The target is a CBM2 domain-containing protein from Actinomycetes.

Target sequence: MINQWPGGFQGEVTVTAGTSAVNGWTVSWTFPDGQGIAQSWSASVTSSGSSVTATNMPWNGALGAGASAAFGFIGSWSGGNGVPTVSCTAS

Starting minibinder: GMFIDIKVEDNKEVEEWAKAFREMIVSIFENPTLKPRPKKNALKAAIREFARQMEMKGFTVLVRPRIDINDYNHDLELNMFIRKRQ

A model of the two together, with the target as the first chain:
């Protein structure tokens, strides 16, 4: 999470390949406080309730060992804006 | 207003990437729920990350962005040229 203002916030996630190259990535998390996604970039983001799934764009799924891609989003919140735990898988 | 011109030198795959990137930029620019500053910041971040990815993949990217989004203006001009690094 990078920035916050009343009712909104900007998040950023960095995906880093380990010792082996990857040819696609999927990142998921569940928002703890009823937050939502209003806009995203550099990832294809879908959500169901509080659960969010972000997958790579065509240009950033192939990552060499140690290389990274970053994606961001604008989110909505009311009340609280806790930080979720993020899970990542390679494909 | 919006103007996006992305020129790709002789690379079909990068042309397809540029097409998808353009669509993403349009979705941000045309999203009516975004306040001006968050929208401007999102556009800047998206452009920067795309260029970084192209450089990592061995391309040179020349980028001339003009983002004039505030309480009074809603304009984006993006000129981009991508070629294989020599």
């Amino acid at each position: 999470m990078i920035n916050q203002w009343p009712g909104g916030f900007q998040g950023e996630v960095t995906v880093t390949a380990g010792t082996s190259a990857v040819n696609g990535w999927t990142v998921s998390w569940t928002f703890p406080d009823g937050q939502g996604i209003a806009q995203s970039w550099s990832a294809s983001v879908t959500s169901s309730g509080s659960s969010v799934t972000a997958t790579n764009m065509p240009w950033n799924g192939a990552l060499g060992a140690g290389a990274s891609a970053a994606f961001g989003f604008i989110g909505s919140w009311s009340g609280g804006n806790g930080v979720p735990t993020v899970s990542c898988t390679a494909s | 207003g919006m103007f996006i011109d992305i020129k790709v030198e002789d690379n079909k795959e990068v042309e397809e990437w540029a097409k998808a990137f353009r669509e993403m930029i349009v979705s941000i620019f045309e999203n009516p729920t975004l306040k001006p500053r968050p929208k401007k910041n999102a556009l800047k971040a998206a452009i920067r990350e795309f260029a970084r990815q192209m450089e990592m993949k061995g391309f040179t990217v020349l980028v001339r962005p003009r983002i004039d989004i505030n309480d009074y203006n809603h304009d984006l001009e993006l000129n981009m040229f991508i070629r294989k690094r020599q």

All structures and effects on binding described here are computed predictions, not measurements.

The first mutant gives the binder proline in place of Ile28, glutamate in place of Pro38, leucine in place of Arg52 and glutamine in place of Lys57. Predicted binding is weaker, and the starting design stays. Positions 28 and 38 keep their contacts, but Arg52 and Lys57 take with them hydrogen bonds to the target backbone at Ser68, Trp59 and Ala62. Proline may also strain the binder's first helix.

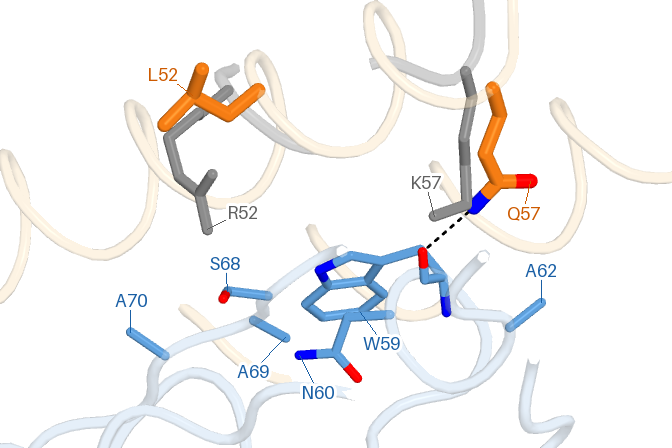
Gln57 and Leu52 near target Trp59, Ala62 and Ser68, with old side chains gray, new ones orange and target residues blue. Dashes in these pictures mark polar contacts in a single prediction; the text goes by what most predictions agree on, which may be fewer bonds.

Lysine in place of both Ile28 and Leu34, glutamine in place of Asn31 and glutamate in place of Lys57 are together predicted to be strongly deleterious. The binder can no longer be placed reliably. The first three of these residues all met target Gln39, so disruption of that patch is a plausible cause.

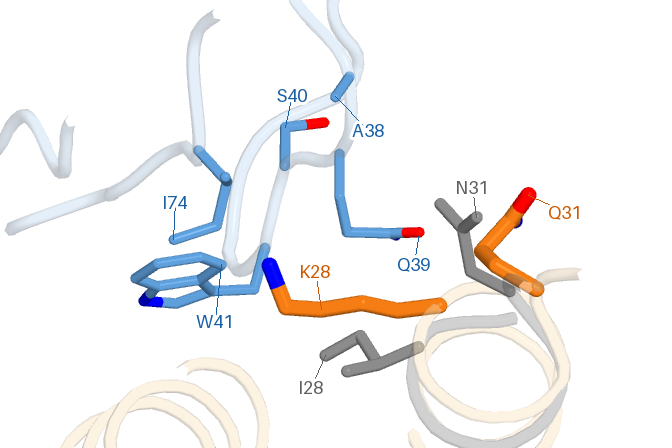
Lys28 and Gln31, laid onto the earlier pose, near target Ala38 and Gln39.

With tyrosine in place of Trp17, leucine in place of Glu49 and histidine in place of Gln53, predicted binding is stronger, and this becomes the best design so far. Tyr17 still rests on target Pro58 and Trp59, though without the hydrogen bond to the Pro58 backbone. Leu49 gives up a bond to the backbone of target Ala70 but packs against both Ala70 and Phe71, suggesting that this patch suits a nonpolar group. His53 bonds to the target backbone at Trp59 instead of Ser68 and adds contact with Ala69. Nearby, binder Arg48 gains a salt bridge to target Glu12, while binder Arg52 and Lys57 lose backbone bonds. No single edit can be credited.

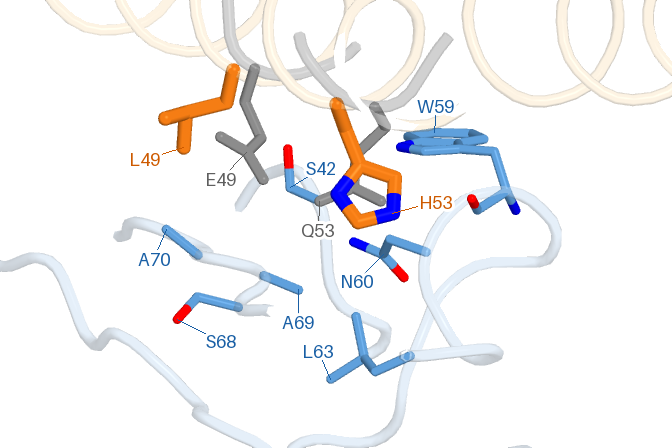
His53 and Leu49 beside target Trp59, Asn60, Ala69 and Ala70.

This design then receives valine in place of Ala20, leucine in place of Phe21, alanine in place of Ile28 and threonine in place of Leu49. Predicted binding is much weaker. Leu21 only grazes target Trp59, where the phenylalanine ring had packed. Thr49 exchanges packing on target Ala70 and Phe71 for a hydrogen bond to Ser42, and the salt bridge disappears. The new polar contact seems poor compensation.

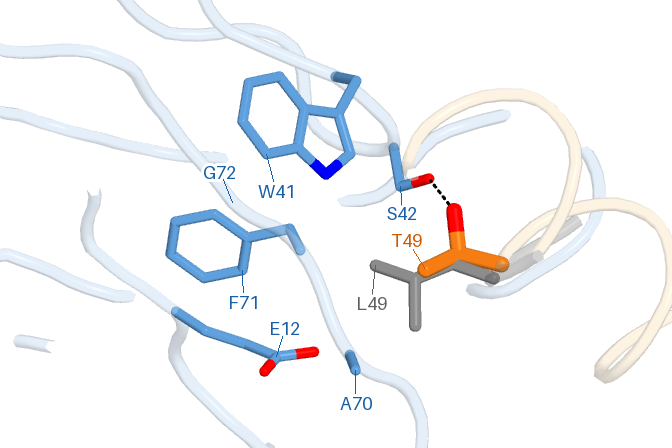
Thr49 near target Ser42, Ala70 and Phe71.

A mutant with lysine in place of Ser27, phenylalanine in place of Leu34, tryptophan in place of Ala42 and tyrosine in place of Arg48 is predicted to be highly deleterious. Phe34 adds contact with target Ala38, but Lys27 and Tyr48 find no lasting partner. Target Gln39 loses its hydrogen bonds from binder positions 27 and 31, and target Glu12 loses its counter-charge, which may outweigh any added packing.

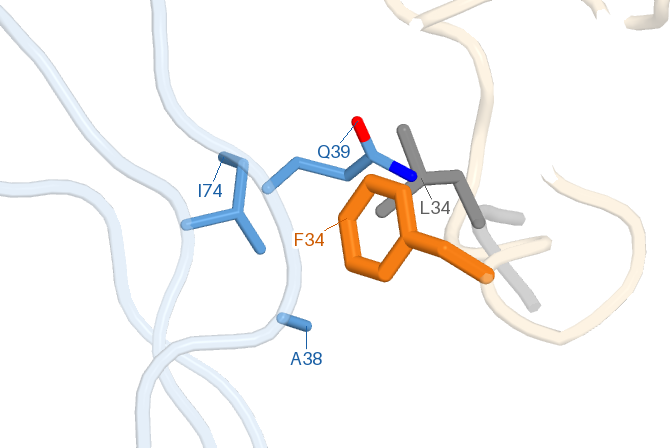
Phe34 beside target Ala38, Gln39 and Ile74.

Next come lysine in place of Tyr17, glutamine in place of Asn31, phenylalanine in place of Leu34 and tyrosine in place of Leu49. Predicted binding is far weaker. The complex is too uncertain to read new contacts, though a flexible, charged lysine is probably a poor substitute for a ring lying on target Pro58 and Trp59.

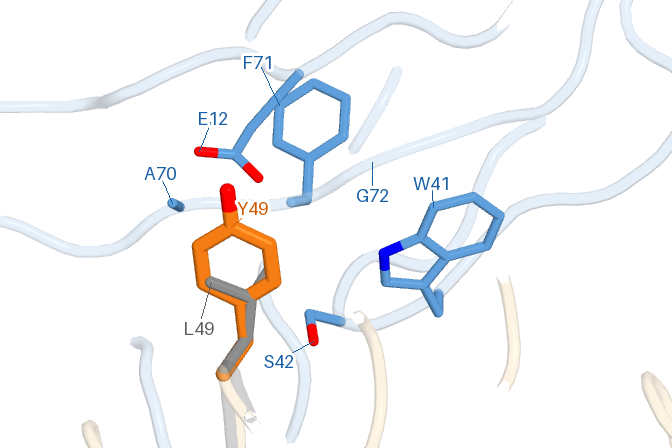
Tyr49, laid onto the earlier pose, near target Glu12, Ala70 and Phe71.

Leucine in place of Ala20, lysine in place of Met24, isoleucine in place of Leu49 and serine in place of Phe50 are predicted to be severely deleterious. No dependable binding arrangement emerges. Binder Ala20, Met24 and Phe50 all helped cover target Trp59, and bringing a charge and a small hydroxyl into that nonpolar lining would be expected to spoil it.

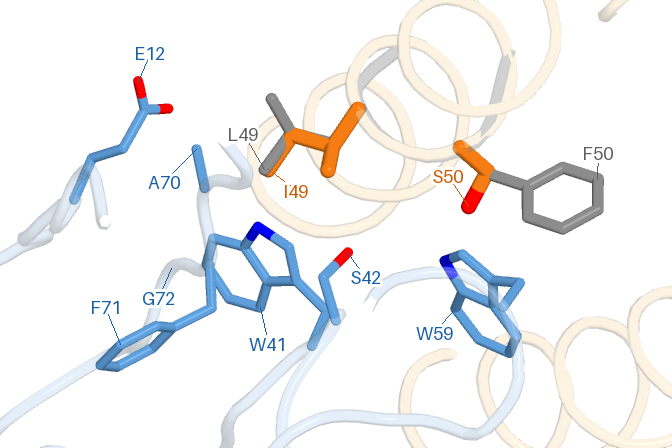
Ile49 and Ser50, laid onto the earlier pose, near target Trp59, Ala70 and Phe71.

With valine in place of Ala42, tyrosine in place of Phe50 and phenylalanine in place of Met56, predicted binding is much weaker. Val42 and Tyr50 keep the old partners, and Phe56 rests on target Ala67. The losses lie elsewhere: binder Ser27 and Asn31 lose bonds to target Gln39 and Ala38 respectively, and binder Ile28 leaves target Trp41. Extra bulk at position 42 may push this end of the interface apart.

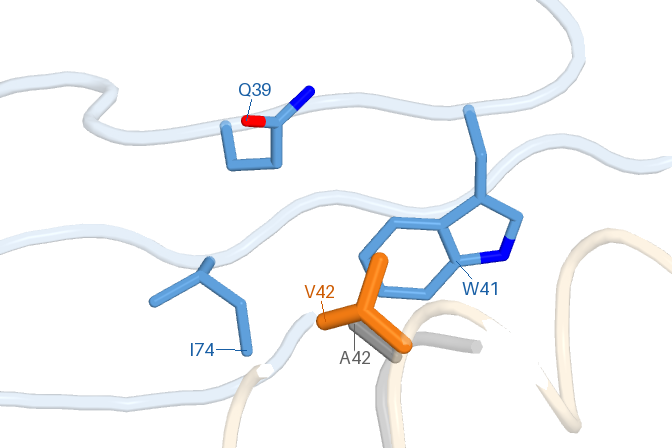
Val42 beside target Gln39, Trp41 and Ile74.

Another mutant carries valine in place of Thr33, proline in place of Ala46, valine in place of Met54 and arginine in place of Lys57. It is predicted to be strongly deleterious. Arg57 bonds to the backbone of target Trp59 and Pro46 still meets target Trp41, but neither valine holds a contact. Proline may distort the second helix, which would fit the contacts lost elsewhere at target Gln39, Trp41 and Ile74.

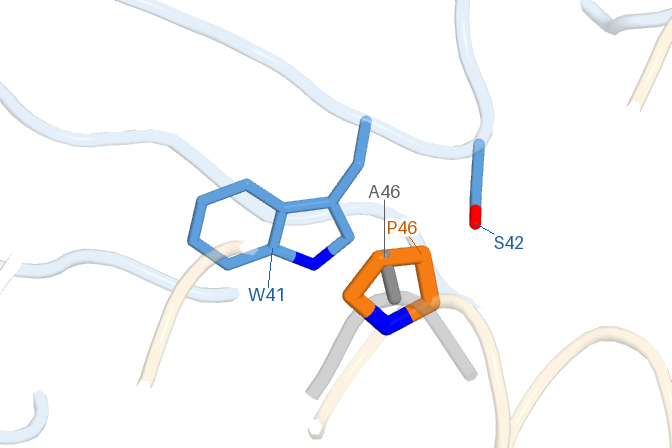
Pro46 beside target Trp41 and Ser42.

Leucine in place of Ile28, tryptophan in place of Pro38 and valine in place of Leu49 make predicted binding far weaker. The old residues touched target Gln39, Trp41, Trp5, Ala70 and Phe71, whereas the mutant's position is unresolved. All the edits preserve nonpolar character, so shape is a likelier problem than polarity.

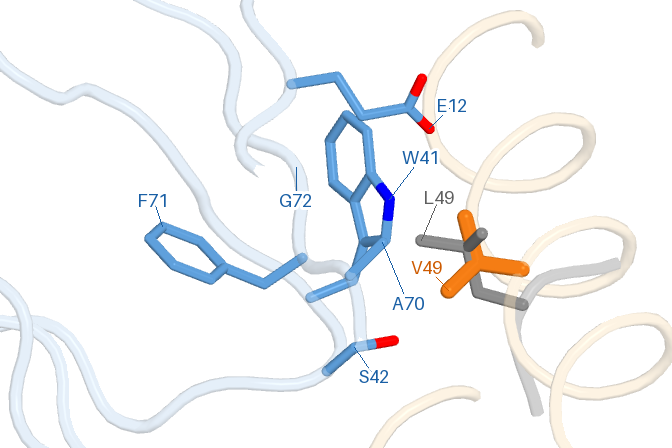
Val49 with target Ser42, Ala70 and Phe71.

Glutamate in place of Ser27, valine in place of Ile28, aspartate in place of Pro38 and glycine in place of Ala42 are predicted to be beneficial, and all are carried into the best design so far. Glu27 lacks serine's hydrogen bond to target Gln39, while Val28 keeps contact with Gln39 but leaves target Trp41. Position 38 moves from target Trp5 to Ile74, and Gly42 only brushes Trp41. These contacts do not explain the gain. Smaller residues at 28 and 42 may let the helices settle better, and aspartate often suits the beginning of a helix.

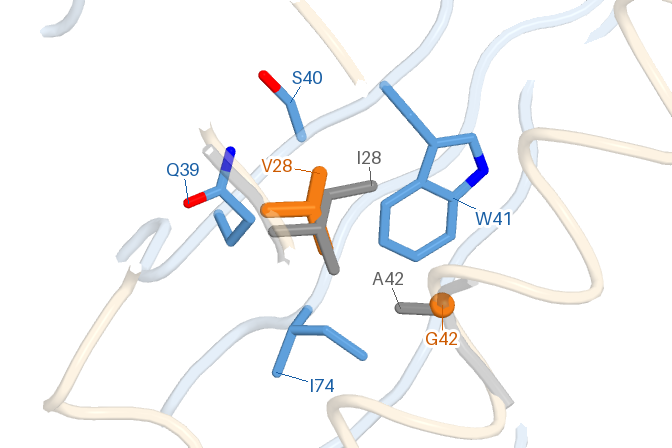
Val28 and Gly42 near target Gln39, Trp41 and Ile74.

On this new background, lysine in place of Glu27, tyrosine in place of both Thr33 and Phe50, and glutamine in place of Met56 give much weaker predicted binding. Gln56 trades packing on target Ala67 for a bond to the Ser68 backbone, and little else changes, leaving the cause unclear. Tyr50 also appeared in an earlier deleterious mutant, so its hydroxyl may be unwelcome beside target Trp59.

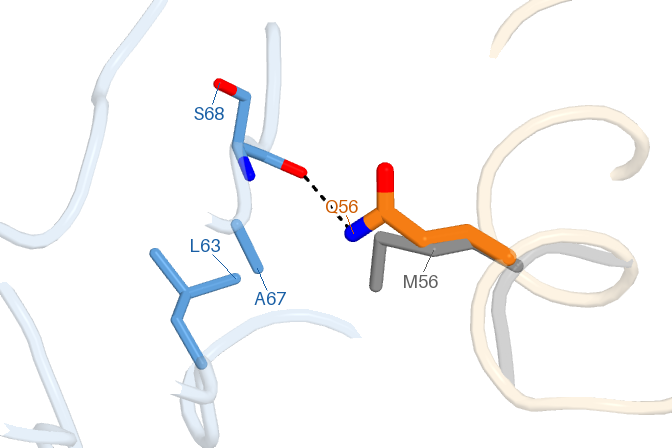
Gln56 near target Leu63, Ala67 and Ser68.

The next mutant has leucine in place of Phe21, histidine in place of Glu27, arginine in place of Ala45 and tyrosine in place of Leu49. The set is predicted to be highly deleterious, and the modelled complex is unreliable. Binder Ala45 sat directly against target Trp41, where arginine may not fit, and losing Phe21 again deprives target Trp59 of an aromatic neighbour.

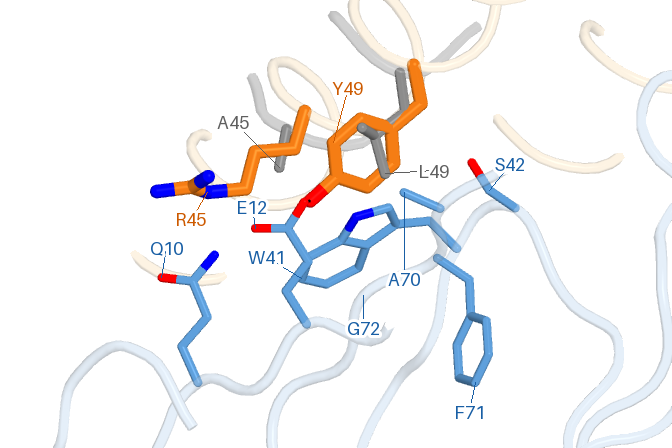
Tyr49 and Arg45 with target Glu12, Trp41 and Phe71.

Given lysine in place of Glu27, leucine in place of Asn31, valine in place of Ala46 and tyrosine in place of His53, predicted binding is far weaker. No clear docking geometry remains. Leucine's side chain cannot reproduce asparagine's hydrogen bonds to target Ala38 and Gln39, and the larger residues at 46 and 53 may crowd target Trp41 and Trp59.

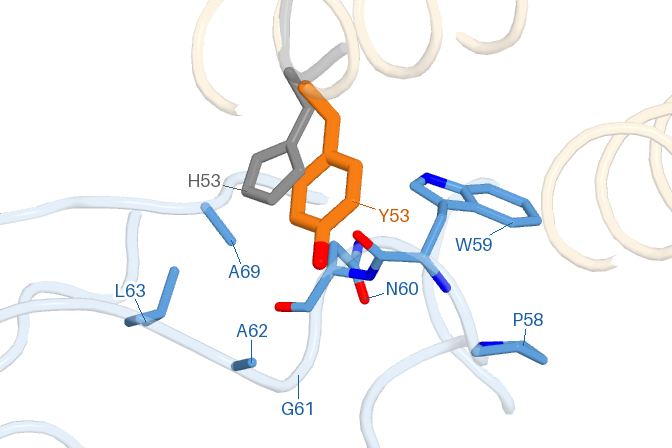
Tyr53, laid onto the earlier pose, near target Trp59, Asn60 and Ala69.

Arginine in place of Asn31, alanine in place of Arg48, asparagine in place of Leu49 and leucine in place of Met56 are predicted to be strongly deleterious. Where this mutant sits is uncertain. Alanine cannot form the salt bridge to target Glu12, and a polar amide probably suits target Ala70 and Phe71 less well than leucine.

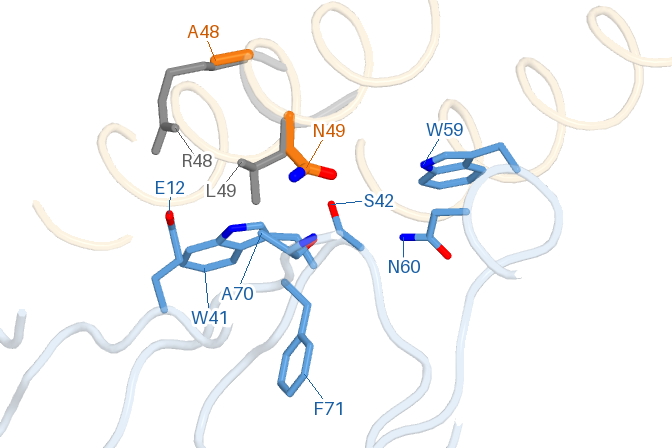
Asn49 and Ala48, laid onto the earlier pose, near target Glu12, Ala70 and Phe71.

Serine in place of Glu27 and glutamate in place of Leu49, both starting residues, are combined with asparagine in place of His53. Predicted binding is much weaker. Ser27 regains its bond to target Gln39, and Glu49 bonds to target Ser42, Trp59 and Asn60. However, leucine's packing, histidine's backbone bond and the salt bridge are all gone. The new hydrogen bonds may not repay the cost of stripping water from a carboxylate.

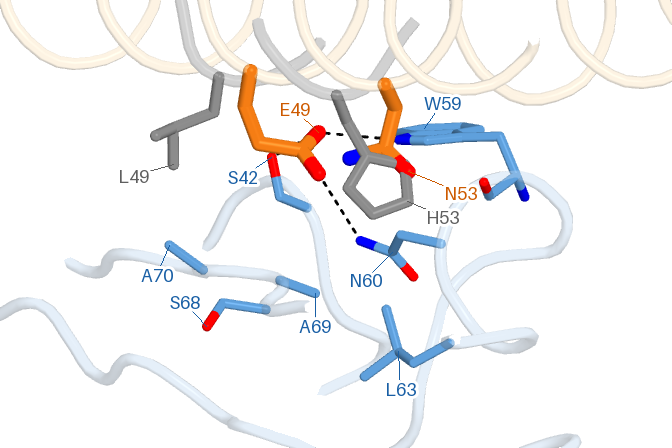
Glu49 and Asn53 beside target Ser42, Trp59 and Asn60.

A mutant bearing isoleucine in place of Thr33, tyrosine in place of Ala45, tryptophan in place of Leu49 and glutamine in place of Met56 is predicted to be severely deleterious. It yields no trustworthy complex. Two large rings a helical turn apart probably overfill the space that alanine and leucine occupied against target Trp41, Ala70 and Phe71.

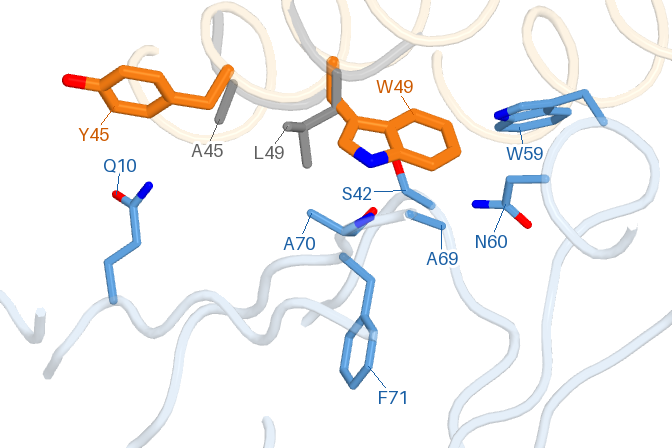
Trp49 and Tyr45, laid onto the earlier pose, near target Ser42, Ala70 and Phe71.

With serine in place of Met24, aspartate in place of Asn31, tyrosine in place of Leu49 and arginine in place of Lys57, predicted binding is far weaker. Tyr49 packs broadly and bonds to target Glu12, but the salt bridge there is lost. Ser24 reaches neither of the target tryptophans that methionine spanned, and Asp31 keeps the bond to target Gln39 but not to Ala38. A bond from Arg57 to the backbone of target Trp59 apparently does not compensate.

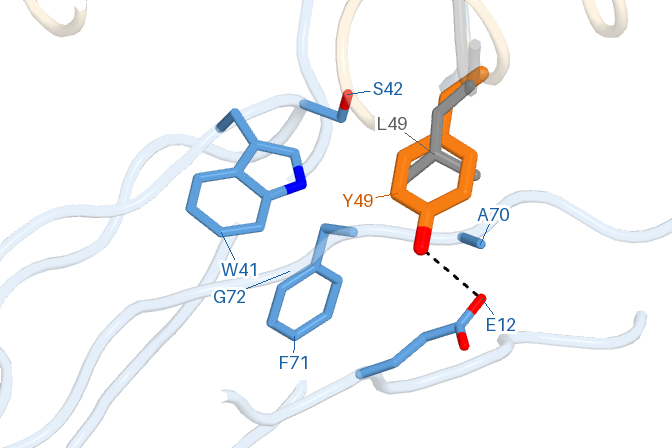
Tyr49 beside target Glu12, Trp41, Ala70 and Phe71.

The best design overall combines Tyr17, Leu49 and His53 with Glu27, Val28, Asp38 and Gly42. Its interface is confidently modelled, and its predicted binding is much stronger than that of the starting design.

Final sequence: GMFIDIKVEDNKEVEEYAKAFREMIVEVFENPTLKPRDKKNGLKAAIRLFARHMEMKGFTVLVRPRIDINDYNHDLELNMFIRKRQ

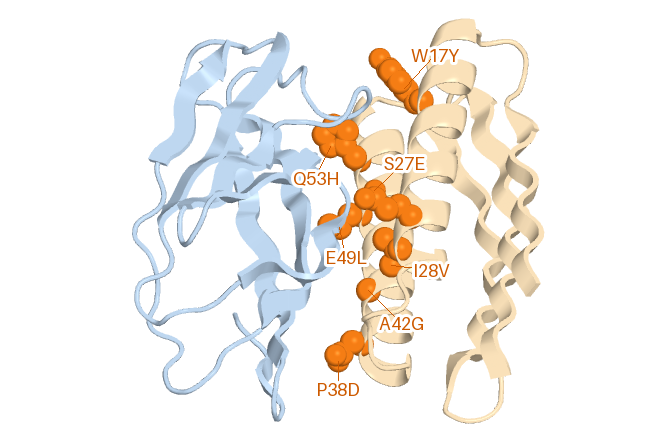
The final complex, with the target pale blue, the binder pale orange and side chains that differ from the start as orange spheres.

The predictions favor a binder that covers target Trp59 and Trp41 with closely fitting, mostly nonpolar side chains: rings at binder positions 17, 21 and 50, methionine at 24 spanning both tryptophans, and small residues at 20, 42, 45 and 46. They also favor leucine at 49 against target Ala70 and Phe71, and aliphatic residues at 28 and 34 beside target Gln39. The preferred polar partners are Asn31 for target Ala38 and Gln39, Arg48 for target Glu12, and His53 for the backbone of target Trp59.

They disfavor bulk facing target Trp41, charged or small polar residues in the nonpolar lining, and proline at helical positions 28 and 46. Hydrogen bonds gained at the expense of packing also fare poorly. Because the edits always come in groups, each preference is an inference from combinations.